Client: The target is UPF0122 protein H9728_03845 from Candidatus Borkfalkia: MRTDEKNLEYLRLLDAYGGLLTGRQKDVCELYYMYDLSLTEIAEQKGISKQSVSDTLAKSRALMDEYEAKLRHVALNREADLKYSEMLTRTLRALENMKAAHPDLASEIDRIISLMQIGEEPHPVH

The starting design is an 84-residue minibinder: MSPEEIRRRIAEFRRQLAEVEAAARELGLERVARQAGAQRRVFEILERPPRLHMDFPLLANVLEYPFRLAVREVERARRRRARQ

Folding the sequences together gives this model.
Amino acid sequence: MRTDEKNLEYLRLLDAYGGLLTGRQKDVCELYYMYDLSLTEIAEQKGISKQSVSDTLAKSRALMDEYEAKLRHVALNREADLKYSEMLTRTLRALENMKAAHPDLASEIDRIISLMQIGEEPHPVH
Amino acid sequence: MSPEEIRRRIAEFRRQLAEVEAAARELGLERVARQAGAQRRVFEILERPPRLHMDFPLLANVLEYPFRLAVREVERARRRRARQ
């Protein structure tokens, strides 16, 4: 049974490196990782053998793993997301402390705190 | 940095956020548009009474990261649309 975590890993890699794959490799990977088609369904849709689909996926995974090992693009983006989340948490705490120290600004500080949390999801998880 | 320089930088950043917000909305990137719009409104609050503009460097540093992500998402969507 294929795990959702492994599929999400390659979906992130495909987002980062899909432009370095051939058109065929990218198409097959998108059908498999984005649209969750089986090998048989992909083979039927692309008019190729099931073995050719499997070989294309294996080669594409190896290329994307090699690119990430050398470039660390996905890993570095995730590190930046974590650093941002930490900075955001500290900033929100500082604003709360400022609110306590400056009651005449509390309303405006509350608005800033609320606005800084809109759309705040630290990681895009596919 | 002088108060006039700070006000100028706040207005410029707000303008950049408005451009990203509008582009994201045109491209159907609703989450990106909402986040850019919220950040734009933070800087609108800072422009009114100058009592809060002293925290601009802190807020600008924190908000620069999601702004850069928003710019990248808009550029990705534009490239995708151009390839149709």
């Amino acid at each position: 049974m294929r795990t959702d975590e492994k599929n999400l890993e390659y979906l992130r890699l495909l987002d980062a490196y899909g432009g370095l794959l051939t058109g065929r490799q990218k198409d097959v990977c998108e059908l498999y990782y984005m649209y969750d088609l089986s090998l048989t369904e992909i083979a039927e849709q692309k008019g190729i053998s099931k073995q050719s689909v499997s070989d294309t996926l294996a080669k594409s995974r190896a290329l994307m793993d090699e690119y990430e090992a050398k470039l660390r693009h996905v890993a570095l983006n995730r590190e930046a997301d974590l650093k941002y989340s930490e900075m955001l948490t500290r900033t929100l705490r500082a604003l709360e402390n400022m609110k306590a120290a400056h009651p005449d600004l509390a309303s405006e500080i509350d608005r800033i705190i609320s606005l800084m949390q809109i759309g705040e999801e630290p990681h895009p998880v596919h | 940095m002088s108060p006039e320089e700070i006000r100028r930088r706040i207005a410029e950043f707000r303008r950049q956020l408005a451009e990203v917000e509008a582009a994201a909305r045109e491209l159907g990137l609703e989450r990106v548009a909402r986040q850019a719009g919220a950040q734009r409104r933070v800087f609108e609050i800072l422009e009114r009474p100058p009592r809060l503009h002293m925290d601009f460097p802190l807020l600008a540093n924190v908000l620069e990261y999601p702004f850069r992500l928003a710019v990248r998402e808009v550029e990705r969507a534009r490239r995708r649309r151009a390839r149709q």

Where do they meet?

Consultant: The binder's second helix lies against target R111, I112, L115 and the loop from I118 to E121. Its third helix covers a helical stretch including target A80, D81, Y84, M87, L88 and T91. All structures and binding outcomes here are computed predictions, not measurements.

Client: Briefly, for the first round: A38M and binding?

Consultant: It greatly impairs predicted binding, so the start remains our working design, the best so far. Binder A38, in the second helix, nestles against target L115 and I118. With methionine, the binder has no reliable placement. Both side chains are nonpolar, so the likely problem is lack of room.

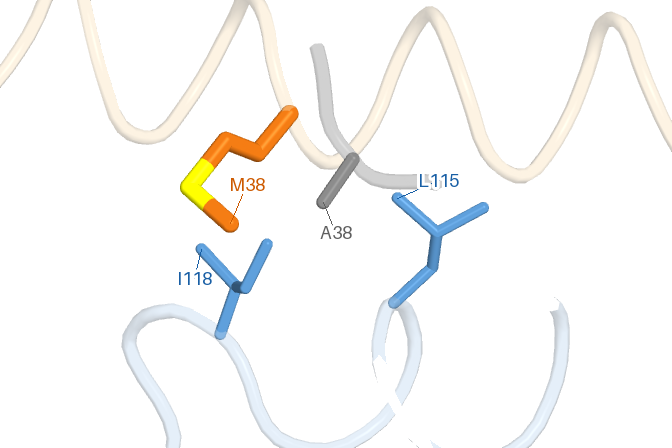
A38M laid onto the earlier design's pose, with the old side chain gray, the new one orange, and target L115 and I118 blue. In every panel, a dashed line is a polar contact in that particular model; only those that persist from model to model count as bonds in the text.

Client: Could P66V give the binder a tighter hold on the target?

Consultant: No, a much looser hold is predicted, and proline stays. Binder P66, in the third helix, rests against target Y84, while the valine variant finds no convincing fit. Proline's compact ring may suit that aromatic side chain, or it may shape the helix in a useful way.

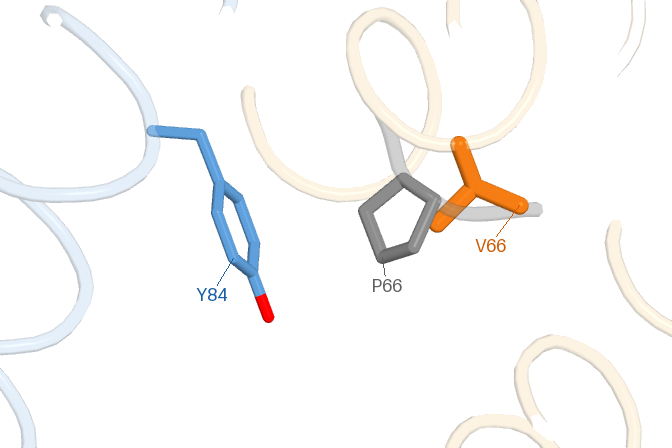
P66V beside target Y84.

Client: How does V62I stack up against the working design on binding?

Consultant: Behind it in the predictions, so we keep valine. Binder V62 sits on the third helix among target Y84, M87 and L88. Isoleucine adds just one carbon, yet the binding arrangement becomes uncertain, suggesting that this hydrophobic pocket is already filled.

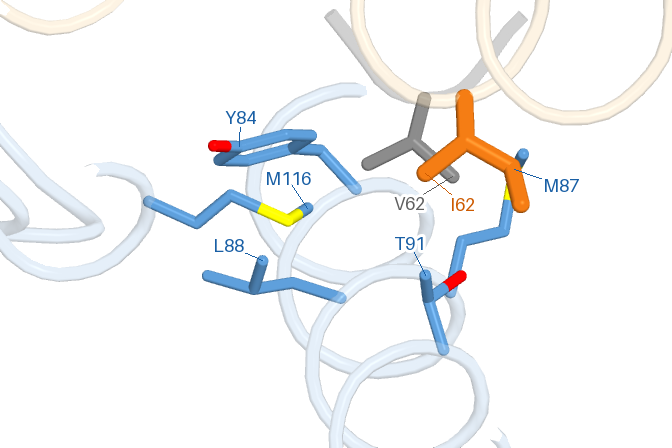
V62I laid onto the earlier pose, with target Y84, M87, L88, T91 and M116.

Client: In short, what does P66L do to binding?

Consultant: It is predicted to impair it severely, and is set aside. Proline's contact with target Y84 gives way to a complex with no settled geometry. Leucine is hydrophobic and favors helices, so I infer that those qualities cannot replace proline's particular shape, which valine also lacks.

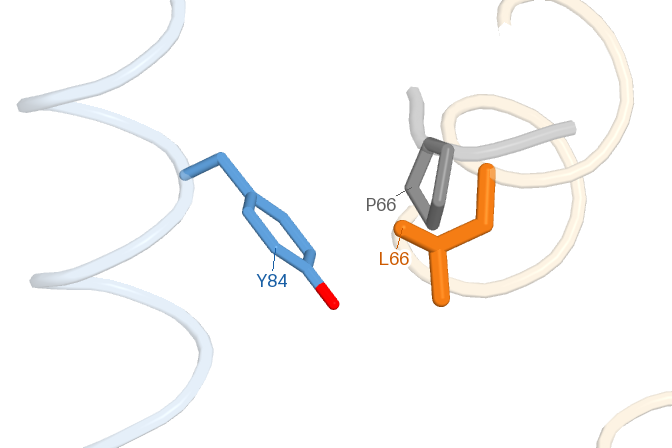
P66L laid onto the earlier pose, beside target Y84.

Client: Could R72N tighten the hold?

Consultant: No, the modelled hold is far looser, so arginine remains. Binder R72, on the third helix, only grazes target N77, yet the variant cannot be placed with confidence. That contact doesn't explain so large a loss. Asparagine's poorer ability to support a helix is one possibility.

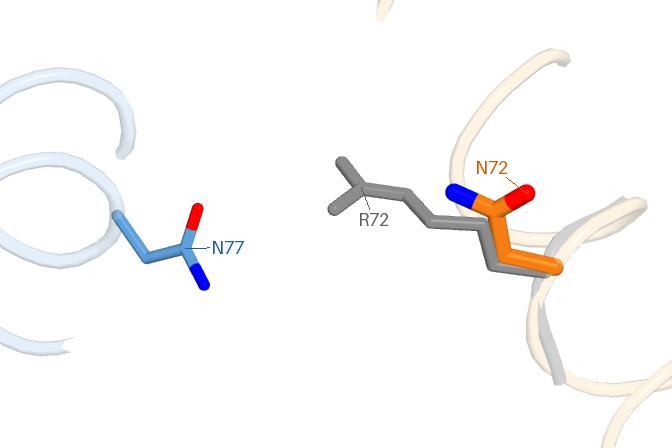
R72N laid onto the earlier pose, near target N77.

Client: How does R41A compare with the working design?

Consultant: It falls behind on predicted binding and is dropped. Binder R41, in the second helix, leans on target L115, and with alanine no dependable arrangement emerges. Arginine has a long hydrocarbon stem, which probably covers the leucine in a way a methyl group cannot.

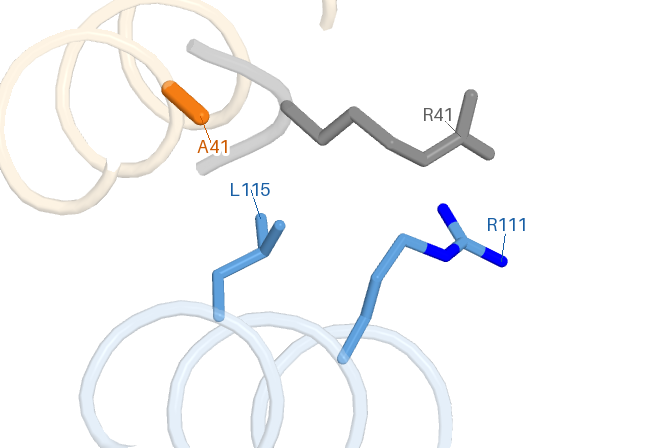
R41A with target R111 and L115.

Client: Briefly: P49R and binding?

Consultant: It improves predicted binding and joins the working design. Binder P49, in the loop between the second and third helices, has no lasting target contact. Arginine lies against target E108 and forms a salt bridge with it, while binder R48 no longer sits near the similarly charged target R111. The new contact, reduced repulsion or a loop freed from proline could each contribute.

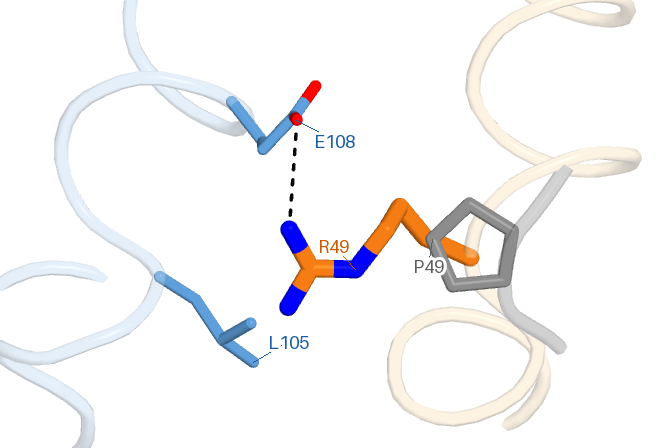
P49R with target L105 and E108.

Client: Could I45Q give a firmer grip?

Consultant: No, a far weaker one is expected, so isoleucine stays. Binder I45, in the second helix, presses against target R111 and I112, whereas the glutamine variant has no clear position on the target. A polar amide is probably a poor partner for the isoleucine and the arginine's stem.

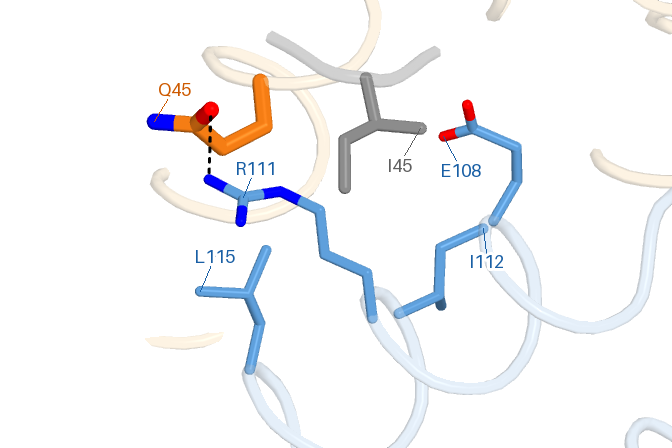
I45Q with target E108, R111, I112 and L115.

Client: Where does Q35H stand against the working design?

Consultant: Far behind in computed binding, and we retain glutamine. Binder Q35, on the second helix, lies against G119 in the target's loop. With histidine, the complex is poorly defined. Glycine leaves its backbone exposed, and a flexible amide may fit there more easily than a rigid ring.

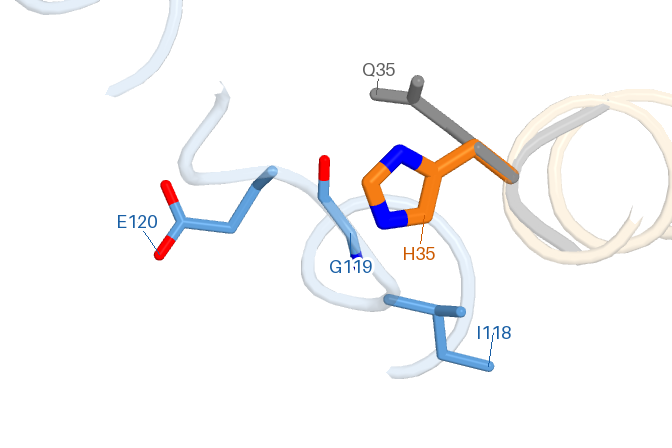
Q35H laid onto the earlier pose, with target I118, G119 and E120.

Client: This round is D55L. Its effect on binding?

Consultant: A predicted improvement, carried forward alongside P49R. Binder D55, in the third helix, touches target M98, while leucine reaches both M98 and L95. Replacing a charge with a hydrocarbon plausibly suits this nonpolar patch.

Other contacts shift too. Binder R31 gains a hydrogen bond to the backbone of target G119, and binder Q35 gains one to target E120. Binder R41 is no longer close to the positive target R111, though binder R49 loses its packing against target E108. The benefit may therefore extend beyond the leucine's own contacts.

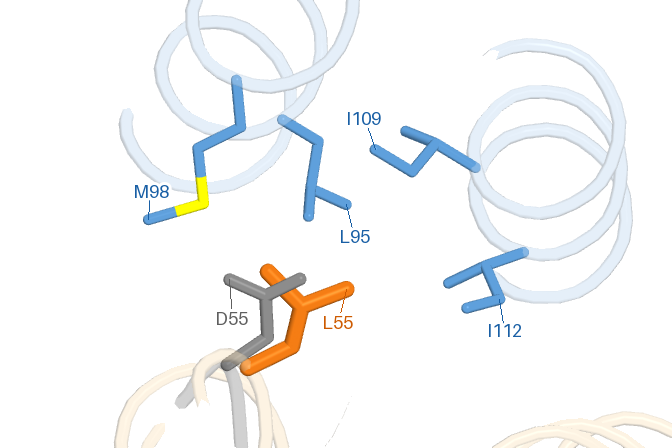
D55L with target L95, M98, I109 and I112.

Client: Could R49H strengthen the hold?

Consultant: No, the predicted hold stays similar, and arginine is kept. In the working design, binder R49 now only brushes target D104, L105 and E108, while histidine settles against E108. Histidine is usually uncharged, so a full positive charge seems unnecessary here.

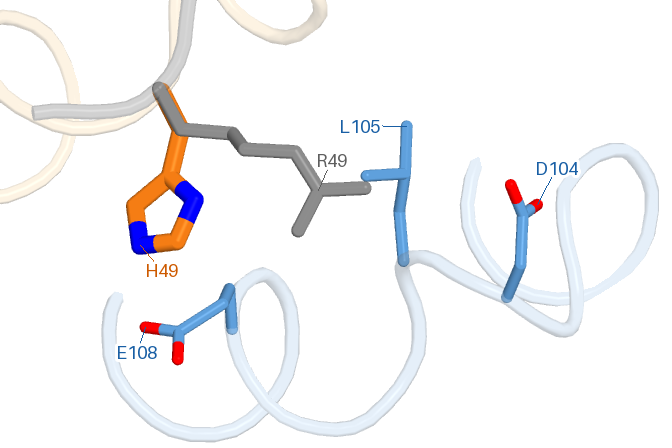
R49H with target D104, L105 and E108.

Client: How does L46Q measure up to the working design?

Consultant: Ahead of it on predicted binding, so the mutation is adopted. Binder L46, in the second helix, makes only glancing contact with target I112, and glutamine has no consistent target partner. Elsewhere, binder L52 comes to rest against target E108. A polar residue at 46 may let the neighboring loop and helix settle differently, but its own contacts don't explain the gain.

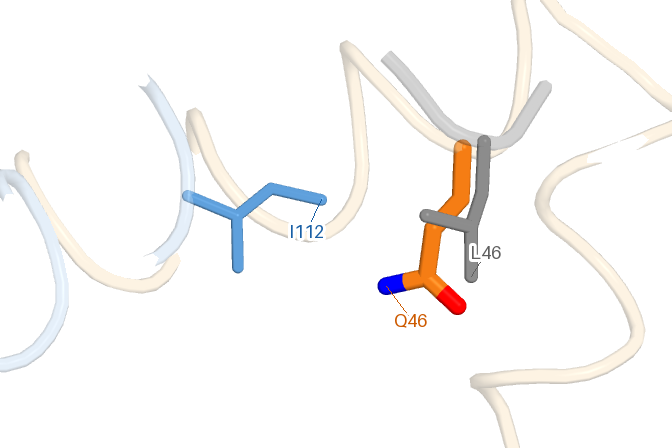
L46Q near target I112.

Client: With Q46 in place, what does R49H do to binding?

Consultant: Essentially nothing in the predictions, so R49 remains. That binder arginine now forms a salt bridge with target D104 and lies against L105. Histidine contacts target E108 instead, and binder R31 loses its hydrogen bond to the target's G119 backbone. The binder's loop appears to have comparable ways of meeting this acidic patch.

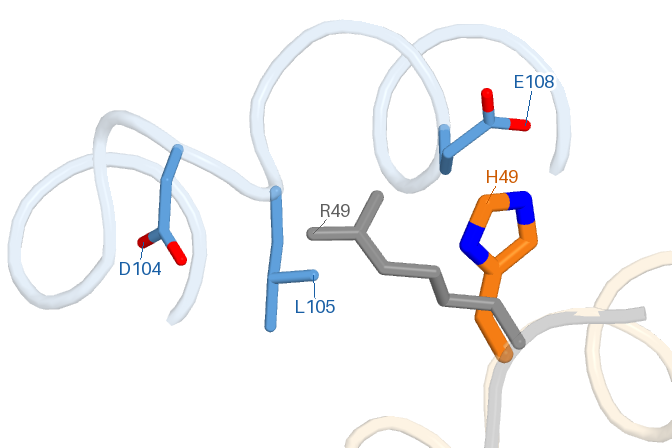
R49H in the Q46 design, with target D104, L105 and E108.

Client: Could L55D give a tighter hold now?

Consultant: No, the computed hold is much looser, and leucine stays. Binder L55 covers target L95 and M98, and restoring aspartate leaves no trustworthy fit. This agrees with the earlier round at this position: burying a carboxylate against nonpolar side chains is probably costly.

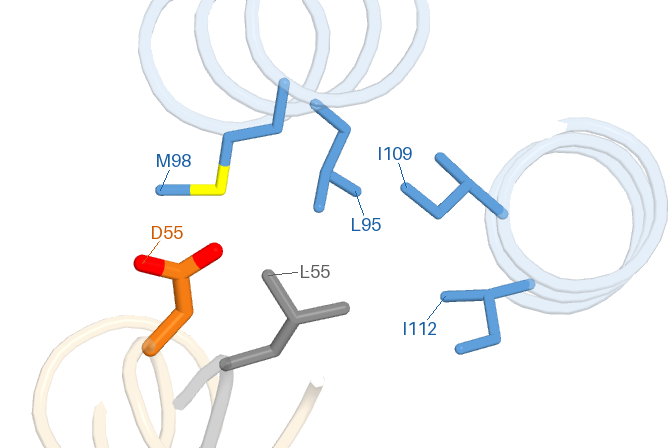
L55D laid onto the earlier pose, with target L95, M98, I109 and I112.

Client: How does R76K stack up against the working design?

Consultant: Roughly level on predicted binding, so it isn't taken forward. Binder R76, on the third helix, forms a salt bridge with target D15 in the starting design but now scarcely reaches it. Lysine's contact is just as faint. Either positive side chain seems adequate at this edge.

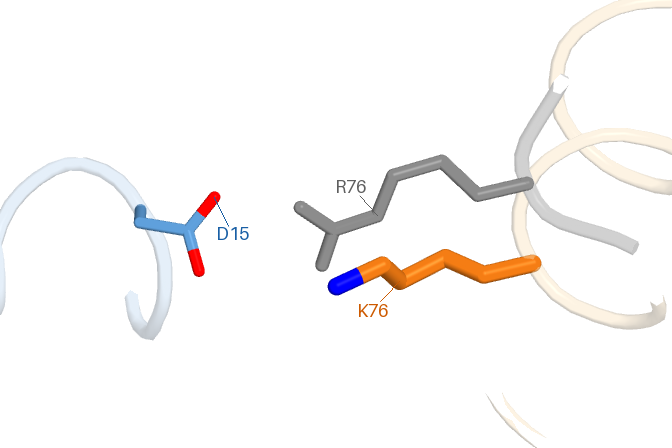
R76K near target D15.

Client: Briefly: R31N and binding?

Consultant: No appreciable effect is predicted, and arginine stays. Binder R31, on the second helix, donates a hydrogen bond to the backbone of target G119, while asparagine makes no persistent contact. That bond probably adds little, perhaps because water can take its place.

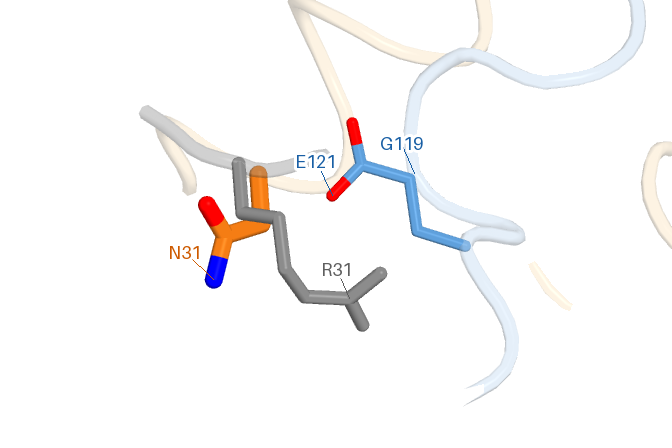
R31N with target G119 and E121.

Client: Which design ranks highest overall?

Consultant: The one combining L46Q, P49R and D55L. Its predicted binding is far better than the start's, and its interface is modelled with confidence. Its sequence is: MSPEEIRRRIAEFRRQLAEVEAAARELGLERVARQAGAQRRVFEIQERRPRLHMLFPLLANVLEYPFRLAVREVERARRRRARQ

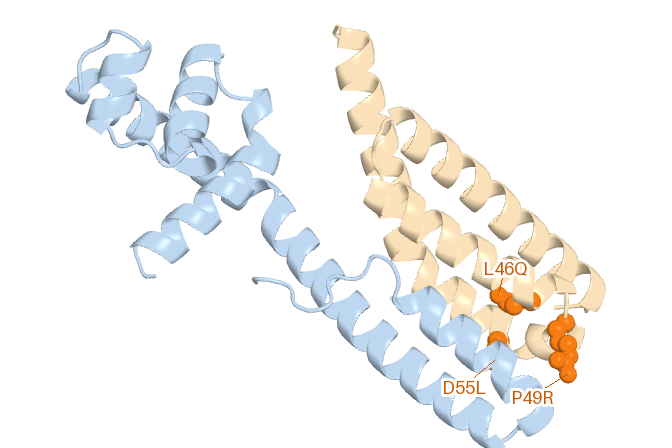
The whole final complex, with the target pale blue, the binder pale orange, and the side chains changed by L46Q, P49R and D55L as orange spheres.

Client: So what does this target want from a binder?

Consultant: The predictions favor a closely fitted, mostly nonpolar core. On the binder's second helix, that means small A38 against target L115 and I118, long R41 over target L115, and hydrophobic I45 against target R111 and I112. On the third, it means L55 on target L95 and M98, compact V62 among target Y84, M87, L88 and T91, and P66 beside target Y84. Binder V42, L58, L59 and Y65 also line the interface, though no round tests them.

Around that core, the predictions favor binder Q35 by the target's G119 and E120, glutamine over leucine at 46, and arginine or histidine at 49, facing target D104 and E108. Binder positions 31 and 76 tolerate asparagine and lysine respectively, but R72 is worth keeping despite its light contact.

In the binder, they argue against extra bulk at 38 or 62, trimming 41 to alanine, a polar amide at 45, a negative charge at 55, histidine at 35, proline at 49, and replacing P66 with valine or leucine.